A tyrosine on a helix near the N-terminus sat at the centre of the binding site on this bacterial DUF4387 domain-containing protein. Around it lay a strand edge, a helical surface and an acidic tail.

The target: MATIYQTAKYIRSKSAGPFWFTIDIFCDGPERFAEFKNSKNIRAETFARIYGAEPDQVKLFFVPDINVIKISIPRKNPQGYRYEKDMHGGQQYTLILDVEL

The starting nanobody, numbered sequentially along its chain: QVQLQESGGGLVQAGGSLRLSCAASGNLRRFYLTGWYRQAPGKERELVASISLNGRTDYADSVKGRFTISRDNAKNTVYLQMNSLKPEDTAVYYCAATELRREGDSKVVGREPDYWGQGTQVTVSS

Co-folded model of the target and the binder:
């Protein structure tokens, strides 16, 4: 089974205020995008489990016009908390890279 | 800026073993994916084995059960143990790595390797 990393063109994450971060999965064309859209594992429950959130707290958007999947995830600790910044901020999106579609 | 240095290649009889090493000039944790590619004369470069930051390994079908990739983060080194070598394993073996990049306040990773070693020759005689 292909992984998110193997299927995406590239992946970007960034903070969205102090309580959220986003992950953008950029696809190389509509065919690659459709692989994400049709996958049984690309759903809010999957990412909620990975990050220890409730499924209704995770926002998952399929944006076909630009072939992007956007994932909005609540932080366990607000941005700027010392341990979160040192331990979690640099690797948060890497937790999804090995997810199989 | 990042340097990958392969070692351990050489000439070996069919059925023999070799262990390749790839020393990185920086911290291996800056890479999502590190691994080994090979290129035989007249053929395209192909992935042999890779190991992710999270420990997931992937192997080409032709080497499954014979080759093992491993990583030692303390030594910033990735290894390829090659057992039961066959003449068709003859190739130049390249270490490669895909960087976890920071671009502004974002973290970015692409699908293709960002860094390549110079290669080490493995020759398996029949």
């Amino acid at each position: 089974m292909a992984t998110i990393y193997q299927t995406a063109k590239y992946i970007r994450s960034k903070s969205a205020g102090p309580f959220w971060f986003t992950i953008d999965i950029f696809c190389d064309g509509p065919e690659r995008f459709a692989e994400f859209k049709n996958s049984k594992n690309i759903r809010a429950e999957t990412f909620a489990r990975i990050y220890g959130a409730e499924p209704d707290q995770v926002k998952l958007f399929f944006v076909p016009d630009i072939n992007v999947i956007k994932i909005s995830i609540p932080r366990k600790n607000p941005q700027g908390y010392r341990y979160e910044k040192d331990m979690h901020g640099g690797q948060q999106y890497t937790l999804i890279l090995d997810v199989e579609l | 800026q990042v340097q990958l240095q392969e070692s351990g290649g050489g000439l070996v009889q069919a059925g023999g073993s070799l262990r390749l090493s790839c020393a990185a000039s920086g911290n291996l944790r800056r890479f999502y994916l590190t691994g080994w590619y090979r290129q035989a004369p007249g053929k395209e470069r192909e992935l042999v084995a890779s190991i992710s930051l999270n420990g997931r390994t992937d192997y080409a079908d032709s080497v499954k059960g014979r080759f093992t990739i491993s990583r030692d983060n303390a030594k910033n080194t990735v290894y390829l143990q090659m057992n039961s070598l066959k003449p068709e394993d003859t190739a130049v073996y390249y270490c490669a790595a895909t960087e976890l990049r920071r671009e502004g306040d974002s973290k970015v990773v692409g699908r293709e390797p960002d860094y390549w070693g110079q290669g080490t020759q493995v020759t398996v005689s029949s």

The structures and the direction of each binding change came from computation, and neither was checked by experiment.

At the start, the binder's Y32, L33, T98 and V109 gathered around that tyrosine, the target's Y5. In CDR3, K107 and V109 paired their backbones with the target's S13 and I11, as neighbouring β-strands do. The binder's Y32 in CDR1 and S52 and N54 in CDR2 all hydrogen-bonded to the target's D98, while its R56 formed a salt bridge with the target's E100.

K107→L made predicted binding stronger. Like the lysine, the leucine kept the backbone hydrogen bond to the target's S13 and lay against its G90 and Y93. With the contacts unchanged, the likely explanation was that an uncharged, hydrophobic side chain suited this glycine and tyrosine surface better. This design became the running best.

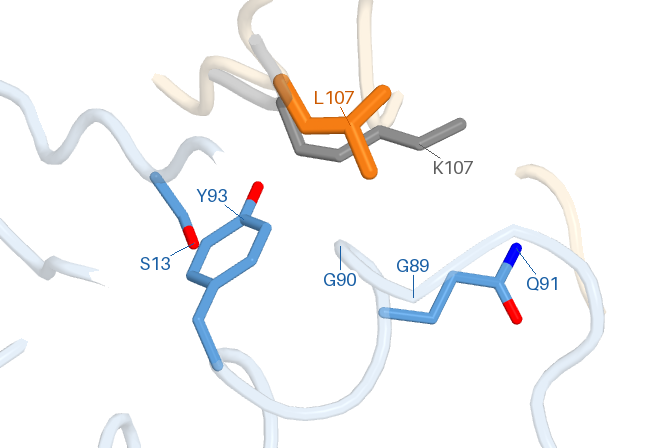
K107→L beside the target's S13, G90 and Y93, with the old side chain in gray, the new one in orange and target residues in blue. In every panel, a dashed line is a polar contact in that particular model; the text follows the consensus of the predictions, so the two can differ.

The R29→E/L100→I/V109→I variant seemed, in the model, to bind about as strongly as the running best. The binder's E29 met the target's H88, and I109 reached the target's Y5 and Y93, but I100 only grazed the helix where leucine had rested on Y93 and T94. Gains and losses may have cancelled, and the mutations were not kept.

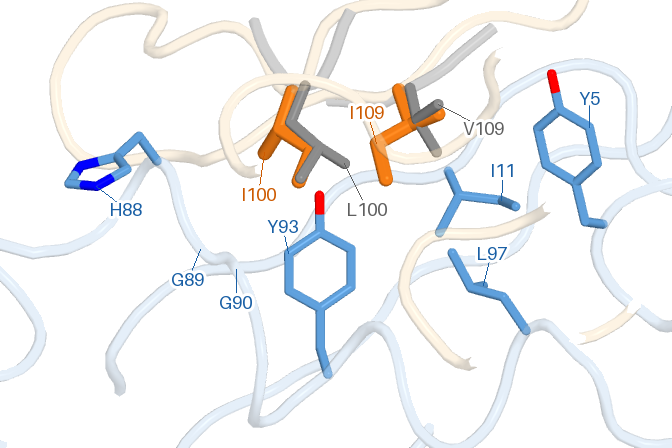
V109→I and L100→I near the target's Y5, I11, G90 and Y93.

For V109→I alone, the short version was likely worse binding. The isoleucine touched the target's Y5, A8 and K9 but lost valine's backbone bond to I11. The pose shifted, and the binder's L107 paired with the target's I11 instead of S13. In this background, one extra carbon apparently upset the strand register, and valine stayed.

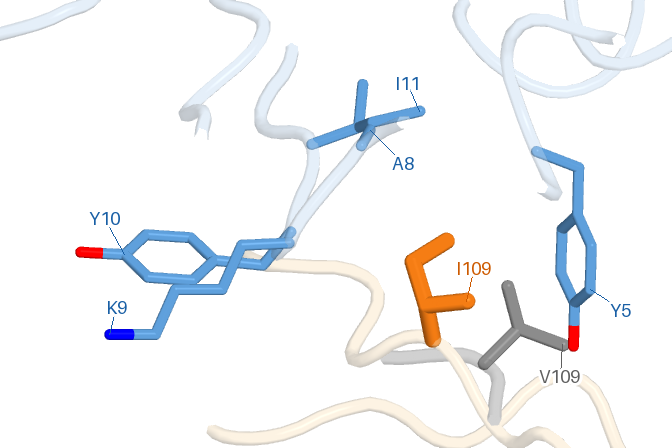
V109→I near the target's Y5, A8, K9 and I11, with the old binder laid onto the new pose.

N54→D weakened predicted affinity sharply, leaving no reliable model of the complex. The asparagine had hydrogen-bonded to the target's D98 and the backbone of T94. Aspartate has nearly the same shape, but it lacks the amide's hydrogen donors and would probably be repelled by that nearby carboxylate.

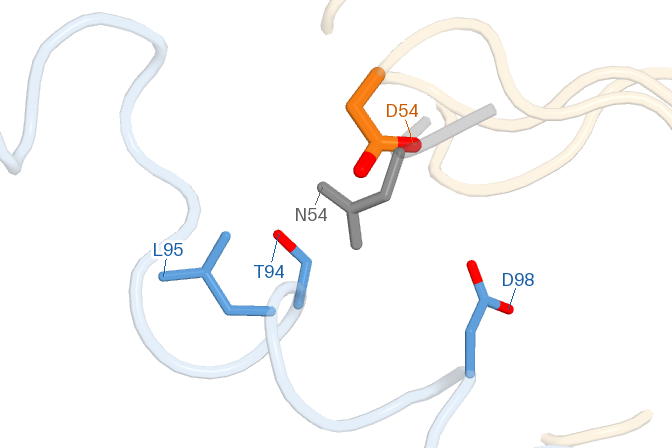
N54→D beside the target's T94, L95 and D98.

Applied to the running best, S52→G strongly disfavored binding in the prediction. The serine hydroxyl had bonded to the target's D98, and with glycine the binder could not be placed with confidence. Losing that bond and loosening the CDR2 backbone could both have contributed.

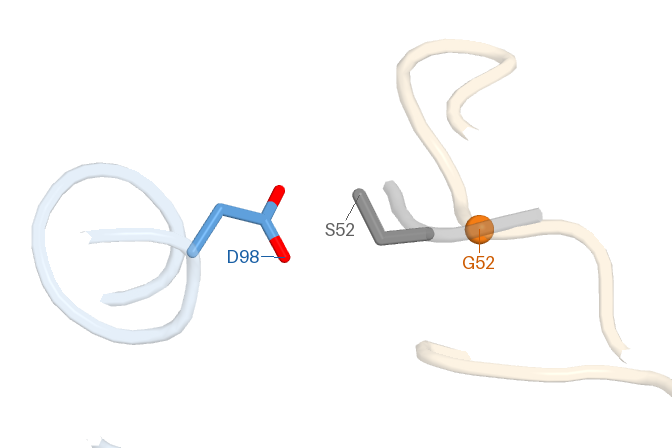
S52→G beside the target's D98.

With L100→N, affinity was expected to decrease. Leucine had covered the target's Y93 and T94, whereas asparagine merely brushed Y5. The binder moved, giving up the backbone bond from its L107 to the target's S13. A polar amide was probably a poor substitute for hydrophobic packing on the helix.

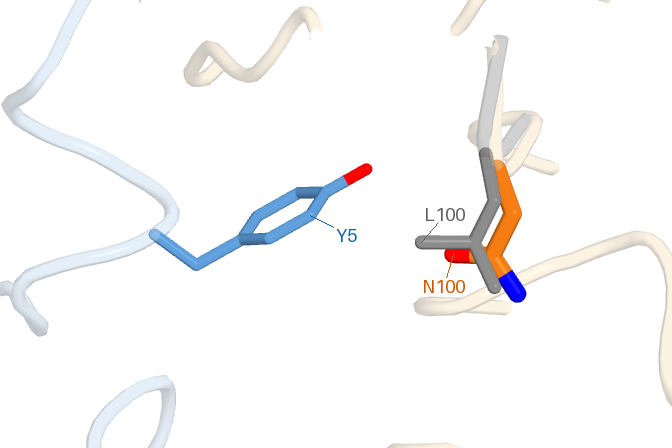
L100→N near the target's Y5, with the old binder laid onto the new pose.

Y32→Q made computed binding much weaker, and no dependable pose emerged. The binder's tyrosine had done two jobs, resting its ring against the target's Y5 and L97 and hydrogen-bonding to D98. Glutamine can form hydrogen bonds, but presumably could not replace the broad aromatic face.

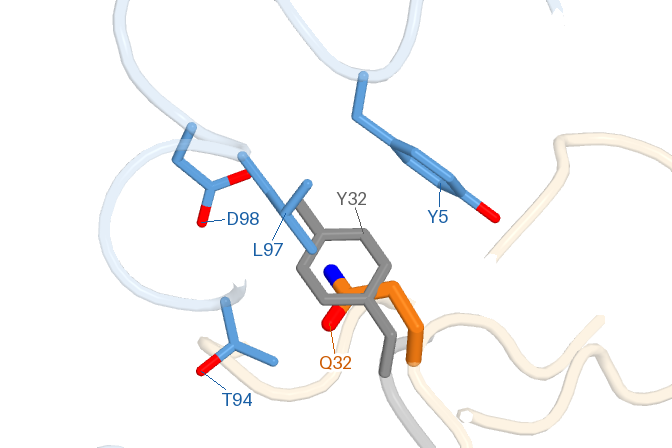
Y32→Q among the target's Y5, T94, L97 and D98.

The Y32→E/T98→S variant appeared to bind far less strongly than the running best, with the prediction settling on no clear complex. Glutamate removed the ring and would have brought negative charge toward the target's D98. The binder's T98 had only skimmed the target's Y5, so position 32 was the likelier cause, though the two were not separated.

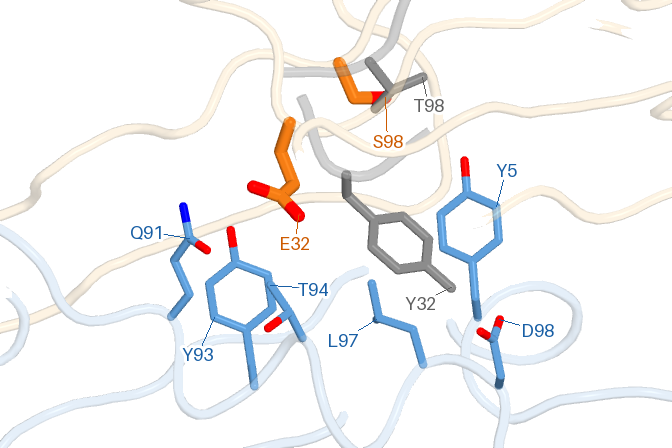
Y32→E and T98→S near the target's Y5, L97 and D98.

For Y32→L/T98→S, the verdict was likely much worse binding, again without a trustworthy pose. Leucine offered hydrophobic bulk for the target's Y5 and L97 but nothing to bond with D98. Subject to the accompanying serine mutation, this suggested that position 32 needed both packing and a hydrogen donor.

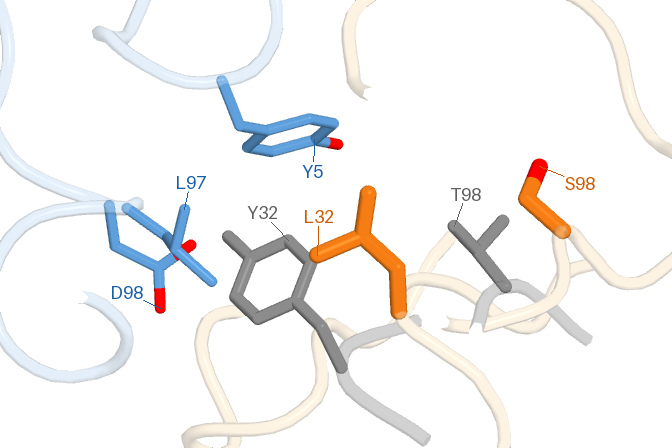
Y32→L and T98→S near the target's Y5, L97 and D98.

S52→I/D105→F/L107→F greatly weakened modelled affinity and left the binder's placement uncertain. Isoleucine removed the hydroxyl that had bonded to the target's D98, as glycine had. The two phenylalanines added bulk where the binder had grazed the target's K14 and lain on G90 and Y93. The serine's loss was a plausible cause, but blame could not be assigned.

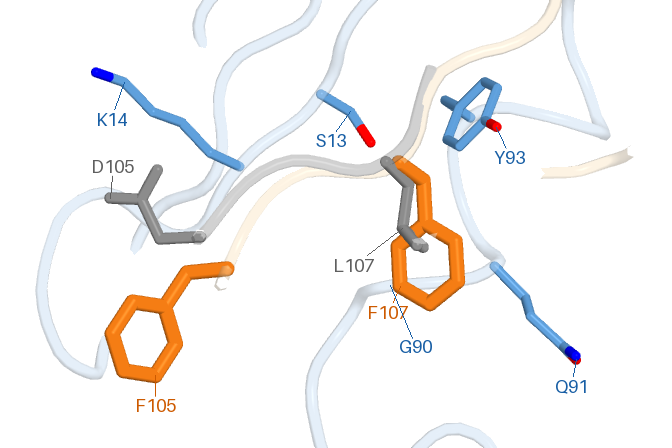
L107→F and D105→F near the target's S13, K14, G90 and Y93.

Introduced into the running best, T98→V/L100→I/V109→I strongly favored predicted binding. The binder's I109 lay against the target's Y5 and Y93 while keeping its backbone bond to I11. Its I100 rested on the target's T94, and R111 gained contacts with A8 and the Y5 backbone. The binder's V98, like threonine, hardly reached the target.

The same two isoleucines had brought no gain alongside R29→E, and V109→I alone had been unfavorable, so context mattered. Valine at 98 may have helped shape CDR3, but no design isolated it. All three mutations were carried forward.

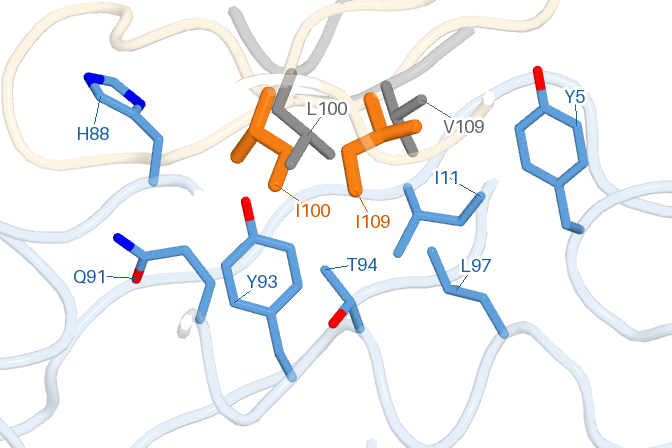
V109→I and L100→I near the target's Y5, I11, Y93 and T94.

With T34→V/V98→S/I100→L, affinity was predicted to fall steeply. The binder's position 34 made no lasting target contact and 98 only a faint one, before or after, while leucine at 100 had a looser hold on the target's T94. The pose shifted, and the binder's D58 lost a hydrogen bond to the target's Q6. The mutated residues' own contacts explained little, so altered loop support was one possibility.

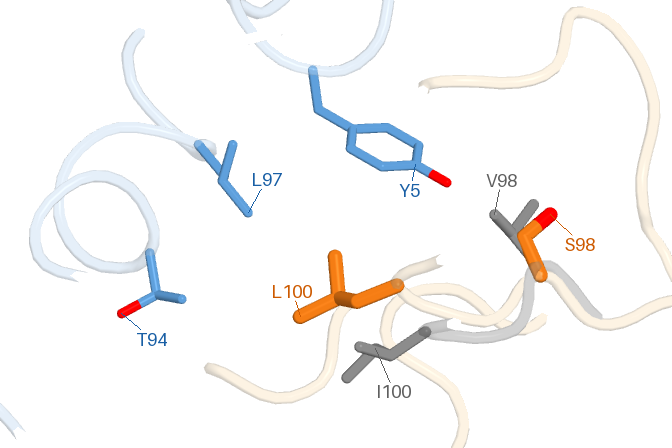
I100→L and V98→S near the target's Y5, T94 and L97, with the old binder laid onto the new pose.

R30→K/Y32→K/S106→L made expected binding far weaker, with no credible pose. The binder's R30 had made no stable contact, and S106 had leaned on the target's R12. Lysine at 32 might have attracted the target's D98, but it gave up the ring that had covered Y5, T94 and L97. That fitted the earlier replacements of this tyrosine, although the other mutations could have contributed.

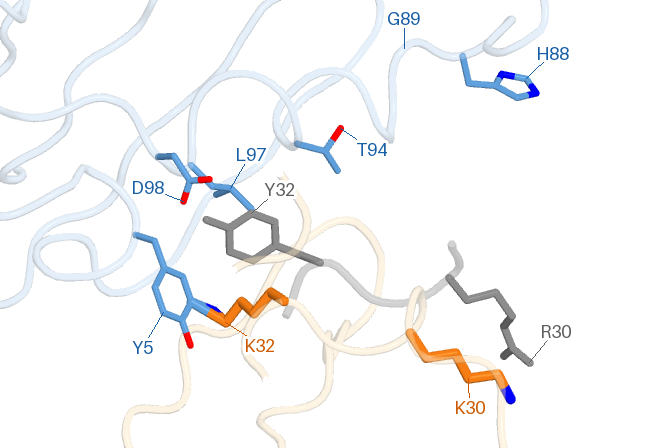
Y32→K and R30→K near the target's Y5, T94, L97 and D98.

The R56→T variant was modelled as binding less strongly than the running best. Arginine had stretched across the target's T3, D98 and E100, forming a salt bridge with the last. Threonine hydrogen-bonded to the target's D98, and the binder's N54 regained a bond there, but these apparently did not make up for the lost reach and charge.

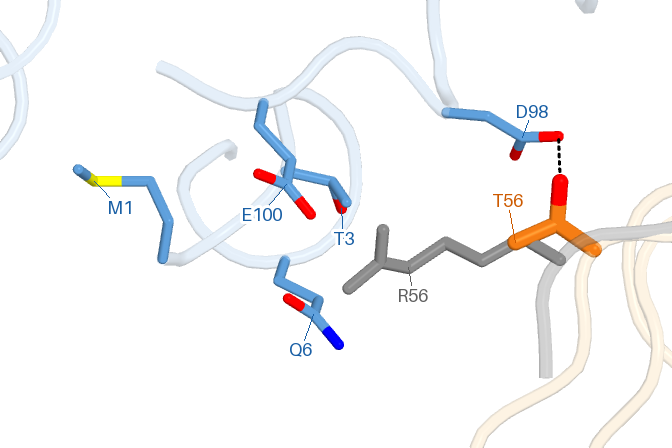
R56→T near the target's T3, D98 and E100.

For N27→L/L107→F, the outlook was likely better binding. Phenylalanine preserved the backbone bond to the target's S13 and spread over G89, G90 and Y93, where the running best's leucine had touched only Y93. Glycines leave a helix surface open, which plausibly suited a flat ring. The binder's L27 grazed the target's M87 and its R29 gained contact with Q91, so the credit could not be divided. Both mutations were kept.

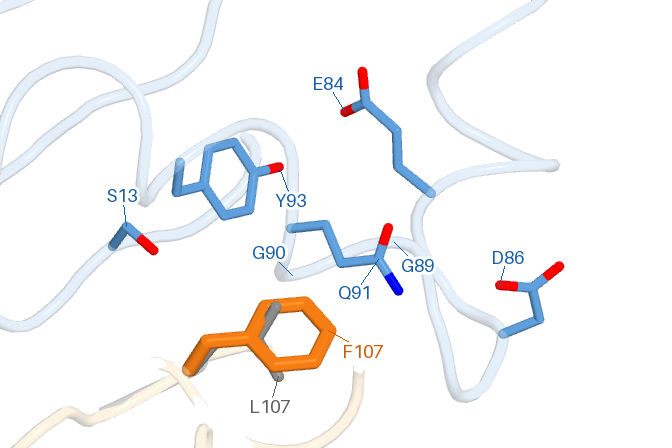
L107→F beside the target's S13, G89, G90 and Y93.

R29→G/I109→V markedly weakened predicted affinity. Arginine had lain along the target's H88 and Q91, whereas glycine offered only a backbone hydrogen bond to Q91. Valine at 109 retained the contacts with the target's Y5, L97 and I11, and added Y93. The missing arginine side chain was therefore the more visible loss, though neither mutation was tested alone here.

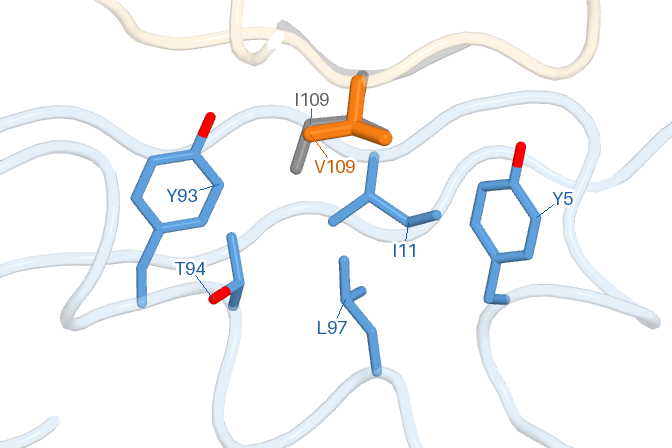
I109→V among the target's Y5, I11, Y93 and L97.

The best design overall was thus the one that added N27→L/L107→F. It differed from the start by N27→L/T98→V/L100→I/K107→F/V109→I, and was predicted to bind far better, with a confidently modelled interface.

Its sequence: QVQLQESGGGLVQAGGSLRLSCAASGLLRRFYLTGWYRQAPGKERELVASISLNGRTDYADSVKGRFTISRDNAKNTVYLQMNSLKPEDTAVYYCAAVEIRREGDSFVIGREPDYWGQGTQVTVSS

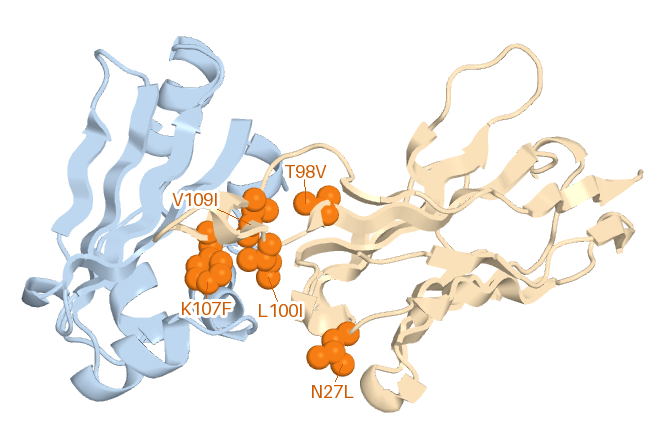
The whole final complex, with the target in pale blue, the binder in pale orange and side chains that differ from the start as orange spheres.

The predictions favored a binder that combined polar anchoring with hydrophobic packing. Around the target's D98 and E100, they favored tyrosine at binder position 32 for its ring and hydroxyl, serine at 52, asparagine at 54 and a long, positive arginine at 56. Along the target's strand and helices, they favored backbone pairing from binder positions 107 and 109 to S13 and I11, with a hydrophobic side chain at 107, phenylalanine in the best design. Valine at 98 and isoleucines at 100 and 109 did well as a set, and arginine at 29 appeared worth keeping against the target's H88 and Q91.

The changes to avoid, by these predictions, were replacing the binder's Y32 or S52, putting negative charge near the target's D98, shortening the binder's R56, and making its position 100 polar. Designs in which CDR3 slipped out of its pairing with the target's S13 were also disfavored.